Designing a nanobody against archease

The target is an archease from candidate phyla bacteria, a member of a family known for assisting RNA ligation. The site on it comprises the helical residues Leu72 to Cys74, nearby Arg76, much of the stretch from Arg103 to Lys116, and the C-terminus at Leu140.

Target sequence: MEYRLLDDTGDLGIEVKGEDFSKLFENLGNSIYDIMLKREDVFISKIERDTLKEDSLEDLLIKFSNMIIYKLECKRFVGKIVKADFKKSKKFFVVDYKIFGERFVPSRHFIKNVFKAATYHNFEMVEDEKYKKVKIYFDL

Starting nanobody: QVQLQESGGGLVQAGGSLRLSCAVSGISVTYFLMYWYRQAPGKQRELVAIIWRGGPTDYADSAKGRFTISRDNTKNTVYLQMDNLKPEDTAVYYCNALLGIRSYWGQGTQVTVSS

A model of the two together, with the target as the first chain:
């Protein structure tokens, strides 16, 4: 189970778990695409990739989430599979990502939800020895 | 309360033009991902055009080069300019607005293209 939908106060959010941070970022990315669009209709013909870096893990998770929203809205890129490799240096948190997908095709792709941004509102993160968990809510 | 009201449909000869309007009330049209869909008798509803919140547009193959979606923020209205109409464009045309998990539909406007 990659994620759980949250609707505590009428806001839409997600709770995502992973066994390590690389898996947490992968599950987060896949979950955001799952709530935004019908992923079974997406084929793979492109890979979007980059490296994101921030001073805090919270900032990195929010930046990563907003990168996905941006790619849909501004680049009309629809993701099928997210892969991520997380690293922590002395002062920075870094994620290298690959998103396998394609450009939006009007006759084939269905957008289920559209969001303005992932926000810090009600952000939660839990880290224990067995799993990592994050809650992220979206602005409309 | 958000409401969508389509207008501009009618009967037109093949090769003619029509401009559909979708007046949005209750909230600024700029908050929505806006669509035009159509449904011909006995067919599934199909996407015709999208205008994304930021302004980019996308079209179904059947509409490319002939139809133009646009948005007038001062009138809070989305348009579908339909040129070089063909009999196969005959359908009920619906505007649709998506904001978060909420989807709003207009009542539809009939477009009939005669030979």
């Amino acid at each position: 189970m990659e994620y759980r939908l949250l609707d505590d106060t009428g806001d839409l959010g997600i709770e995502v778990k992973g066994e390590d941070f690389s898996k947490l970022f992968e599950n987060l990315g896949n979950s955001i695409y799952d709530i935004m669009l019908k992923r079974e209709d997406v084929f793979i013909s492109k890979i979007e990739r980059d490296t994101l870096k921030e001073d805090s893990l919270e900032d990195l998770l929010i930046k990563f989430s907003n990168m996905i929203i941006y790619k849909l809205e501004c680049k009309r890129f629809v993701g099928k599979i997210v892969k991520a490799d997380f690293k922590k240096s002395k002062k920075f948190f870094v994620v290298d990502y690959k998103i396998f997908g394609e450009r939006f095709v009007p006759s084939r792709h269905f957008i289920k939800n559209v969001f303005k941004a992932a926000t810090y509102h009600n952000f939660e993160m839990v880290e224990d020895e067995k799993y990592k968990k994050v809650k992220i809510y979206f602005d409309l | 309360q958000v409401q969508l009201q389509e207008s501009g449909g009618g009967l037109v000869q093949a090769g003619g033009s029509l401009r559909l309007s979708c007046a949005v009330s209750g909230i600024s049209v700029t908050y929505f991902l806006m669509y035009w869909y159509r449904q011909a008798p006995g067919k599934q509803r199909e996407l015709v055009a999208i205008i994304w919140r930021g302004g980019p547009t996308d079209y179904a193959d059947s509409a490319k080069g002939r139809f133009t979606i646009s948005r007038d923020n001062t009138k809070n209205t989305v348009y579908l300019q339909m040129d070089n109409l063909k009999p196969e464009d005959t359908a009920v045309y619906y505007c649709n607005a998506l904001l978060g998990i909420r989807s709003y539909w207009g009542q539809g406007t009939q477009v009939t293209v005669s030979s």

Numbering is sequential along each chain, with no antibody scheme. All structures and effects here come from computational prediction, and binding has not been measured.

At the outset, the binder's CDR2 faces the target's helix and Phe104, while CDR1 and CDR3 meet the target around Ile111 and Val114. Each variant is made from the best design so far, the template, and compared with it. Swaps are always in the binder.

The first variant combines Leu33Tyr in CDR1, neighboring Tyr35Ile and Ile101Tyr in CDR3, and predicted binding is much weaker. The model cannot place it reliably. In the template, Leu33 rests on the target's Ile111 and Val114, and Ile101 on its Asn113. Tyrosine may be too bulky at either spot, but the swaps cannot be separated.

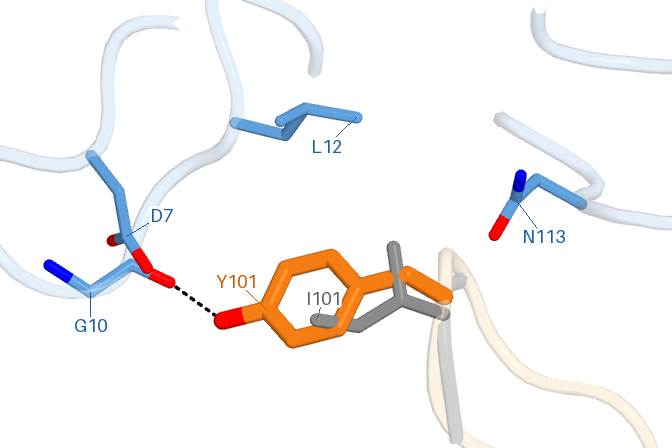
Ile101Tyr near the target's Asp7, Gly10, Leu12 and Asn113, with the old side chain in gray, the new one in orange and target residues in blue. Throughout, dashed lines are the polar contacts of just the one model drawn; the text follows the consensus of the predictions, so the two can differ.

Ile101Ser on its own is predicted to improve binding greatly. Where isoleucine leans on the target's Asn113, serine hydrogen-bonds to it through the binder's backbone, and the binder's Leu98 leaves that asparagine. A small side chain probably lets the main chain approach this polar partner. This becomes the template.

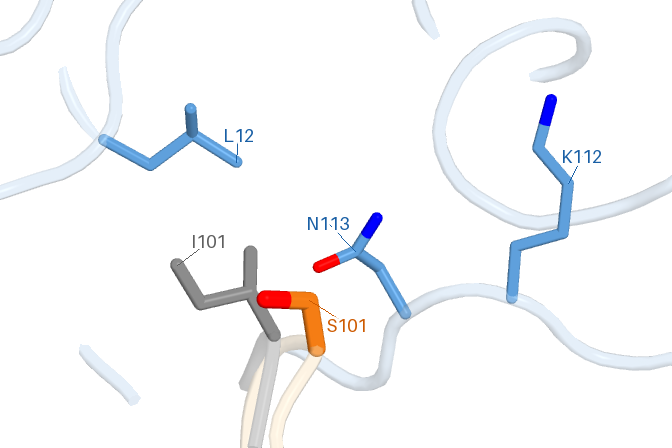
Ile101Ser with the target's Leu12, Lys112 and Asn113.

Asp58Met and Tyr59Trp in CDR2, together with Ser101Asp, are expected to hurt badly. No trustworthy complex emerges. Methionine cannot reproduce the salt bridges from Asp58 to the target's Arg76 and Arg103, which is one plausible cause, although the useful serine also goes.

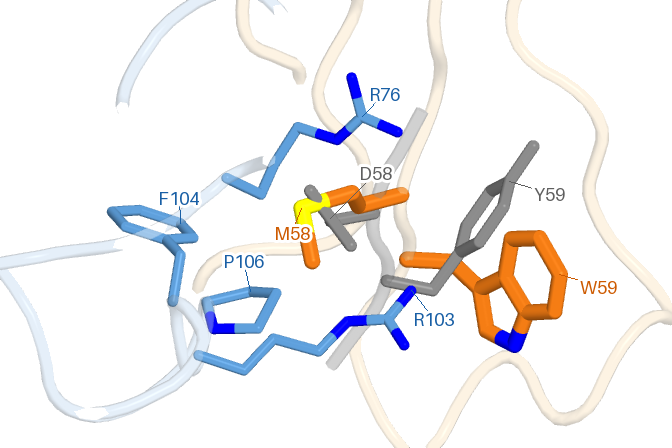
Asp58Met and Tyr59Trp with the target's Arg76, Arg103, Phe104 and Pro106.

For Pro56Gln, Thr57Lys and Gly100Thr, the predicted effect is strongly negative. The two CDR2 positions stay near the target's Arg76, but position 100 exchanges a backbone-to-backbone hydrogen bond with the target's Val114 for contact with its Leu140. The binder's Leu98 also leaves Val114, and its Arg53 loses a salt bridge to the target's Glu73. New hydrogen bonds elsewhere apparently do not compensate. Glycine may allow a close approach that threonine obstructs.

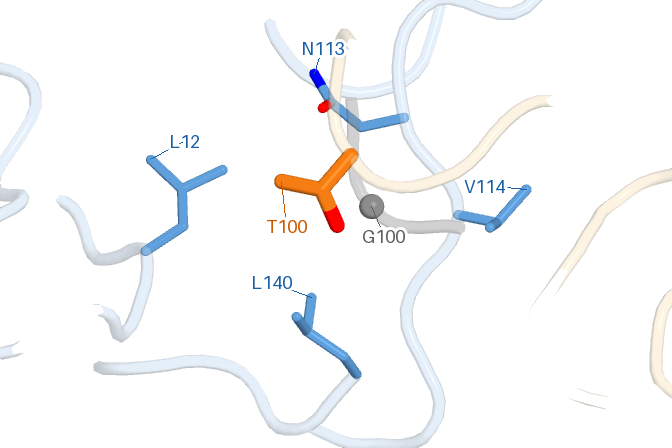
Gly100Thr with the target's Leu12, Asn113, Val114 and Leu140.

With Tyr31Arg in CDR1, Arg53Leu in CDR2 and Ser103Gln in CDR3, predicted binding is stronger. Tyr31 has no steady partner, whereas arginine hydrogen-bonds to the backbone of the target's Leu140, where the chain end should welcome a positive charge. Leu53 keeps a nonpolar contact with the target's Val114 but gives up the Glu73 salt bridge and a hydrogen bond to the Phe115 backbone. Gln103 only grazes the target's Phe110. All three swaps enter the template, sharing the credit.

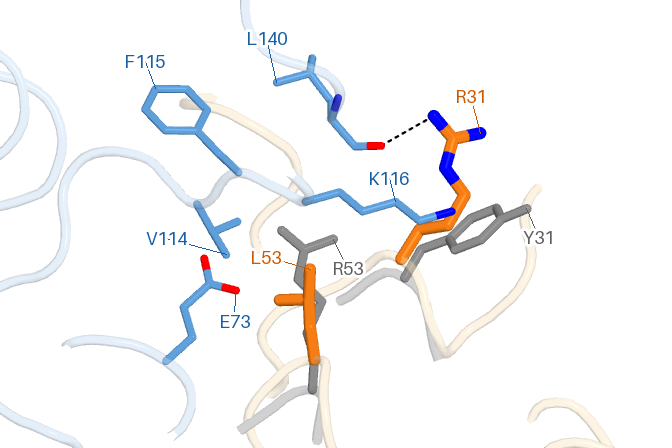
Arg53Leu and Tyr31Arg with the target's Glu73, Val114, Phe115, Lys116 and Leu140.

Two reversions, Arg31Tyr and Ser101Ile, are computed to be very unfavorable. They remove the residues that hydrogen-bond to the target's Leu140 and Asn113, and the binding mode becomes uncertain. This agrees with the earlier gain from serine alone.

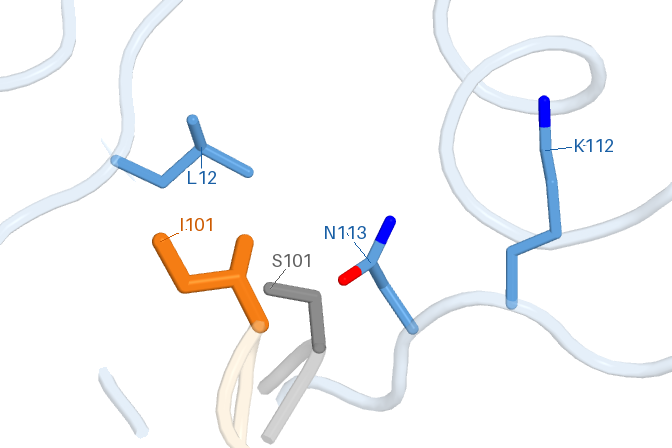
Ser101Ile with the target's Leu12, Lys112 and Asn113.

Pairing Leu33Phe with Leu98Thr is predicted to impair binding severely. The variant finds no convincing position on the target. Both leucines cover the target's Ile111 and Val114, so enlarging one while making the other smaller and more polar probably spoils a shared hydrophobic fit.

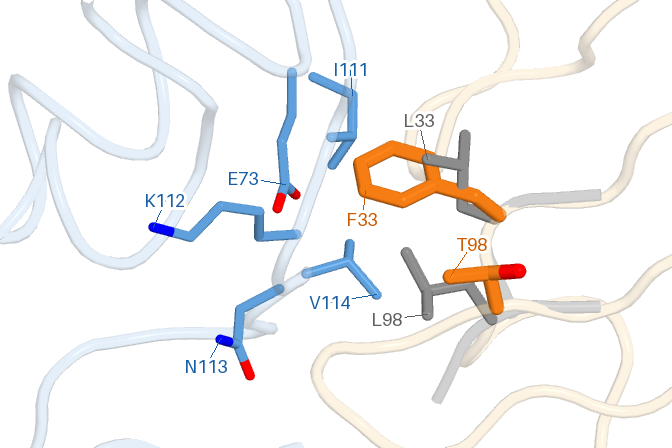
Leu33Phe and Leu98Thr, with the variant laid onto the earlier design's pose, beside the target's Glu73 and Ile111 to Val114.

The single swap Asp58Ser makes predicted binding weaker. Serine still touches the target's Phe104, but the salt bridges to Arg76 and Arg103 vanish, as do contact with Pro106 and the hydrogen bond from the binder's Thr57 backbone to Arg76. The binder's Leu53 gains contacts with the target's Glu73, yet the negative charge between two arginines seems to be worth more.

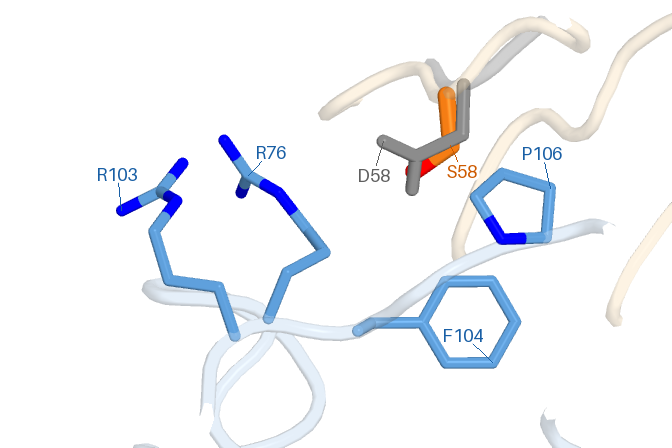
Asp58Ser with the target's Arg76, Arg103, Phe104 and Pro106.

Leu53Phe, Pro56Thr and Gly100Leu together are expected to hurt a great deal. The model offers no dependable arrangement to inspect. Proline's contact with the target's Cys74 and Arg76 is at stake, and both other swaps add bulk beside its Val114, so crowding is possible.

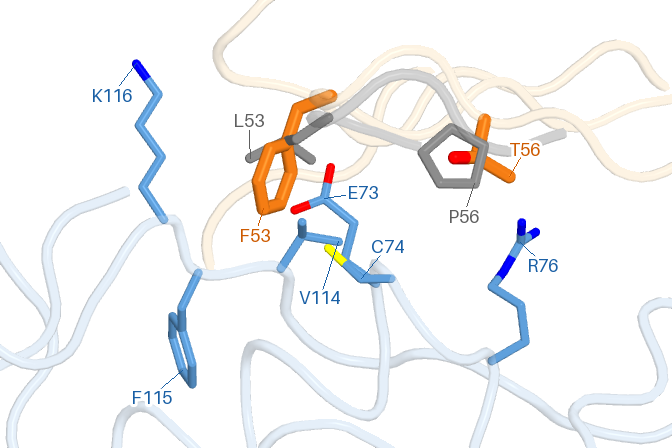
Leu53Phe and Pro56Thr with the target's Glu73, Cys74, Arg76 and Val114 to Lys116.

After Leu98Phe and Ser101Glu, both in CDR3, predicted binding is far weaker. Phe98 lies on the target's Phe110 and Lys112 instead of Ile111 and Val114, and Glu101 trades the Asn113 hydrogen bond for contact with the target's Leu5. CDR2 suffers too, including loss of the salt bridge to Arg103, which suggests that the larger side chains shift the whole nanobody.

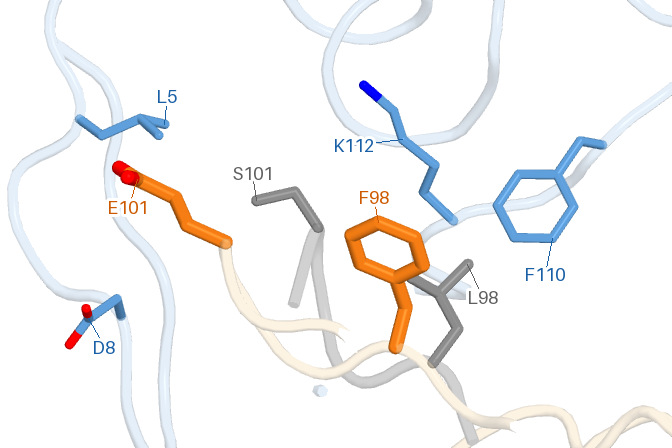
Leu98Phe and Ser101Glu, with the old binder laid onto the new pose, beside the target's Leu5, Asp8, Phe110 and Lys112.

Leu98Pro alone has a large negative predicted effect. No reliable complex is found. Proline lacks leucine's reach toward the target's Ile111 and Val114 and constrains the backbone, so it may disturb both the packing and the shape of CDR3.

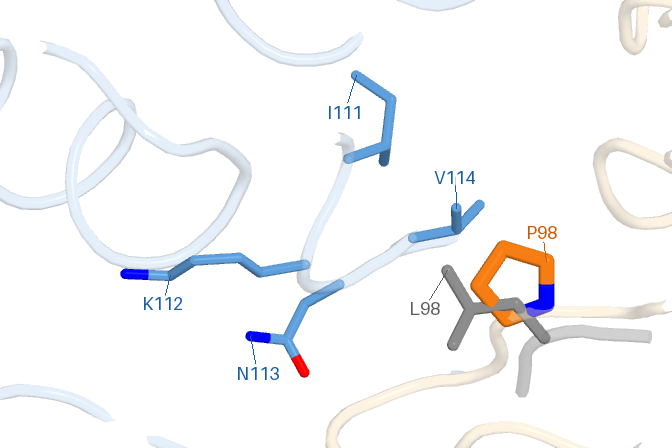
Leu98Pro with the target's Ile111 to Val114.

Gly54Ala in CDR2 with Leu99Arg in CDR3 is expected to help. Glycine has no steady contact, but the Ala54 backbone hydrogen-bonds to the target's Glu73. The binder's Leu53 does likewise and now rests against the target's Glu73 and Lys116, while Asp58 leaves the target's Phe104. Alanine may steady the turn, presenting its amides to the glutamate. Arg99 keeps leucine's contact with the target's Leu140 and adds positive charge near the C-terminus. Both swaps are carried forward.

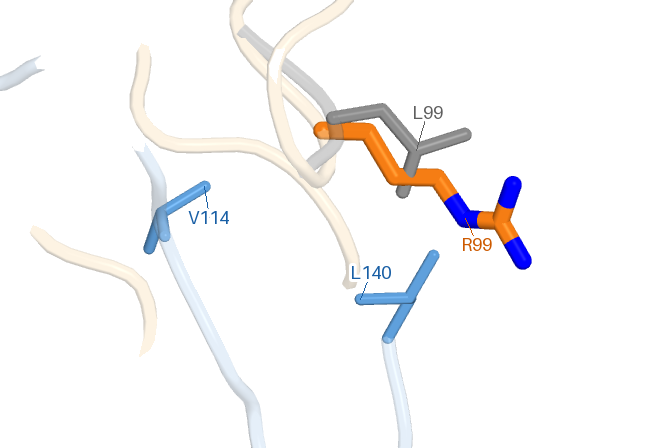
Leu99Arg with the target's Val114 and Leu140.

The combination of Arg31Lys and Tyr35Trp is computed to be unfavorable. Lysine keeps the charge but loses the hydrogen bond to the target's Leu140, hinting that arginine's reach and geometry matter. Tryptophan, like tyrosine, only brushes the target's Ile111. The binder's framework Leu47 also leaves the target's Pro106, and Leu53 no longer presses on Glu73.

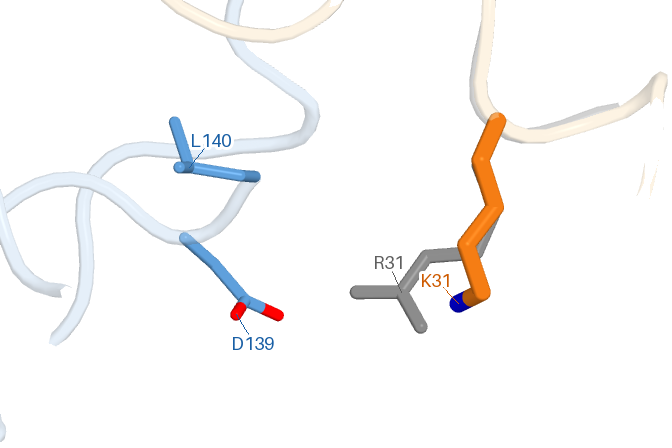
Arg31Lys with the target's Asp139 and Leu140.

When Leu33Pro, Leu53Phe and Leu98Arg come together, predicted binding is much weaker. The model cannot settle on a placement. All three leucines touch the target's Val114, and a kink, a ring and a charge are probably poor substitutes around that small hydrophobic residue.

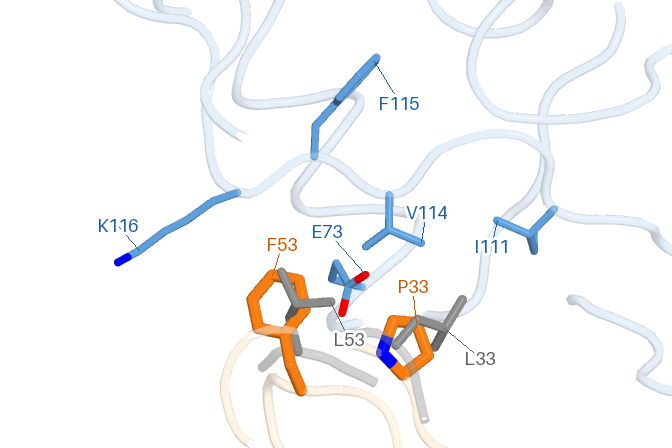
Leu53Phe and Leu33Pro with the target's Glu73, Ile111 and Val114 to Lys116.

Tyr35Trp with Leu98Ile is predicted to impair binding markedly. Ile98 holds the target's Val114 but not its Ile111, from which the binder's Leu33 and Trp35 also withdraw. Leu53 again stops packing against the target's Glu73. The patch seems sensitive to side-chain branching, though tryptophan may share the blame.

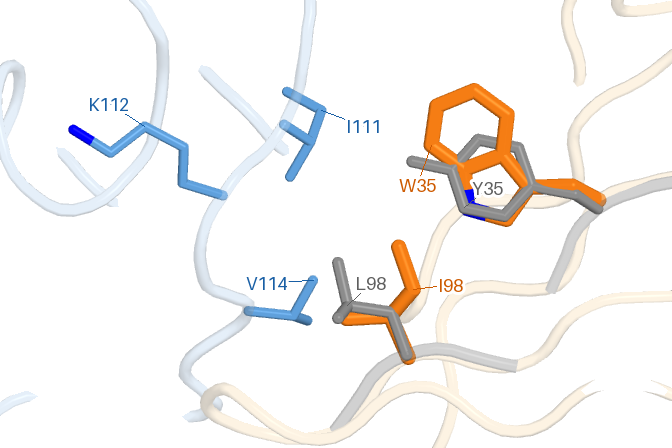
Leu98Ile and Tyr35Trp with the target's Ile111, Lys112 and Val114.

The predicted effect of Leu53Val and Thr57Ile is negative. Both positions retain their backbone hydrogen bonds, to the target's Glu73 and Arg76 respectively. Valine, however, appears too short to reach the target's Val114 and Lys116, and the binder's Leu47 loses its contact with Pro106.

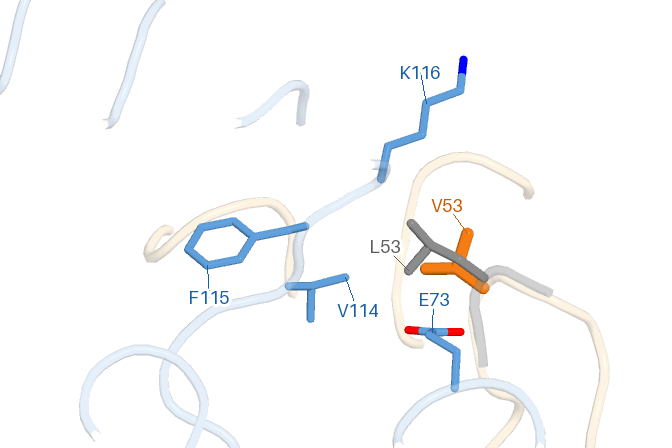
Leu53Val with the target's Glu73 and Val114 to Lys116.

Leu33Ile plus the reversion Ala54Gly is expected to hurt. Ile33 touches the target's Val114 but misses Ile111, much as Ile98 does. Gly54 loses the hydrogen bond to the target's Glu73, and the binder's Leu53 leaves Lys116, consistent with alanine steadying the turn.

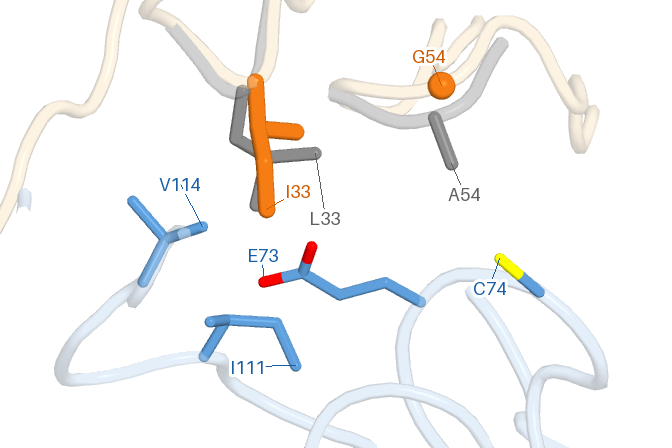
Leu33Ile and Ala54Gly with the target's Glu73, Cys74, Ile111 and Val114.

Arg31Leu, Leu53Pro and Leu98His are computed to be highly unfavorable as a set. Leu31 cannot donate a side-chain hydrogen bond to the target's Leu140, and Pro53 has no amide hydrogen for its Glu73. His98 hydrogen-bonds to the target's backbone at Ile111 and Lys112, and Arg99 to that of Leu140, but these gains seem insufficient: the binder's Ala54 and Gly100 lose their hydrogen bonds, and Asp58 its bridge to the target's Arg103.

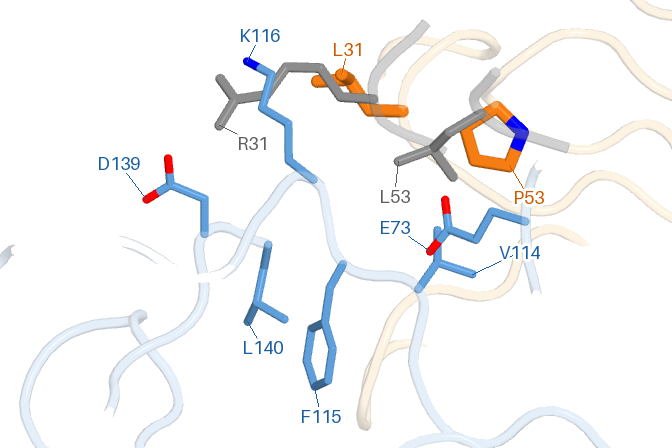
Leu53Pro and Arg31Leu with the target's Glu73, Val114 to Lys116, Asp139 and Leu140.

The best design overall carries Tyr31Arg, Arg53Leu, Gly54Ala, Leu99Arg, Ile101Ser and Ser103Gln. Its predicted binding is much stronger than that of the starting nanobody, and its interface is modelled with confidence.

Final nanobody: QVQLQESGGGLVQAGGSLRLSCAVSGISVTRFLMYWYRQAPGKQRELVAIIWLAGPTDYADSAKGRFTISRDNTKNTVYLQMDNLKPEDTAVYYCNALRGSRQYWGQGTQVTVSS

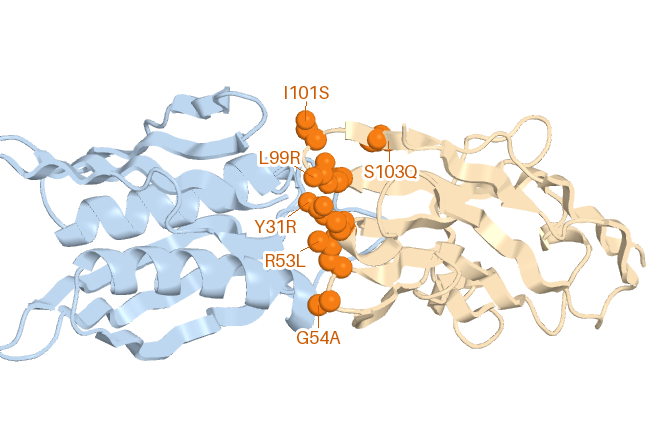
The whole final complex, with the target in pale blue, the binder in pale orange and side chains that differ from the start as orange spheres.

For this target, the predictions favor leucines at binder positions 33 and 98 over the target's Ile111 and Val114, with Leu53 spanning its Glu73, Val114 and Lys116. They favor small residues where the binder's backbone makes hydrogen bonds: Ala54 to Glu73, Gly100 to Val114 and Ser101 to Asn113. Charged binder residues complete the site, with Asp58 between the target's Arg76 and Arg103, and Arg31 and Arg99 at its C-terminus. The binder's Trp52 lies across the target's helix, Phe104 and Ile111, with Ile50 and Leu47 on Phe104 and Pro106, though these three are never varied.

The predictions argue against removing the charge at 58, enlarging 100 or 101, and replacing the three leucines with prolines, aromatics or beta-branched residues. That advice is firmest for Asp58, Leu98 and Ser101, which are tested by single swaps; the rest is inferred from combinations.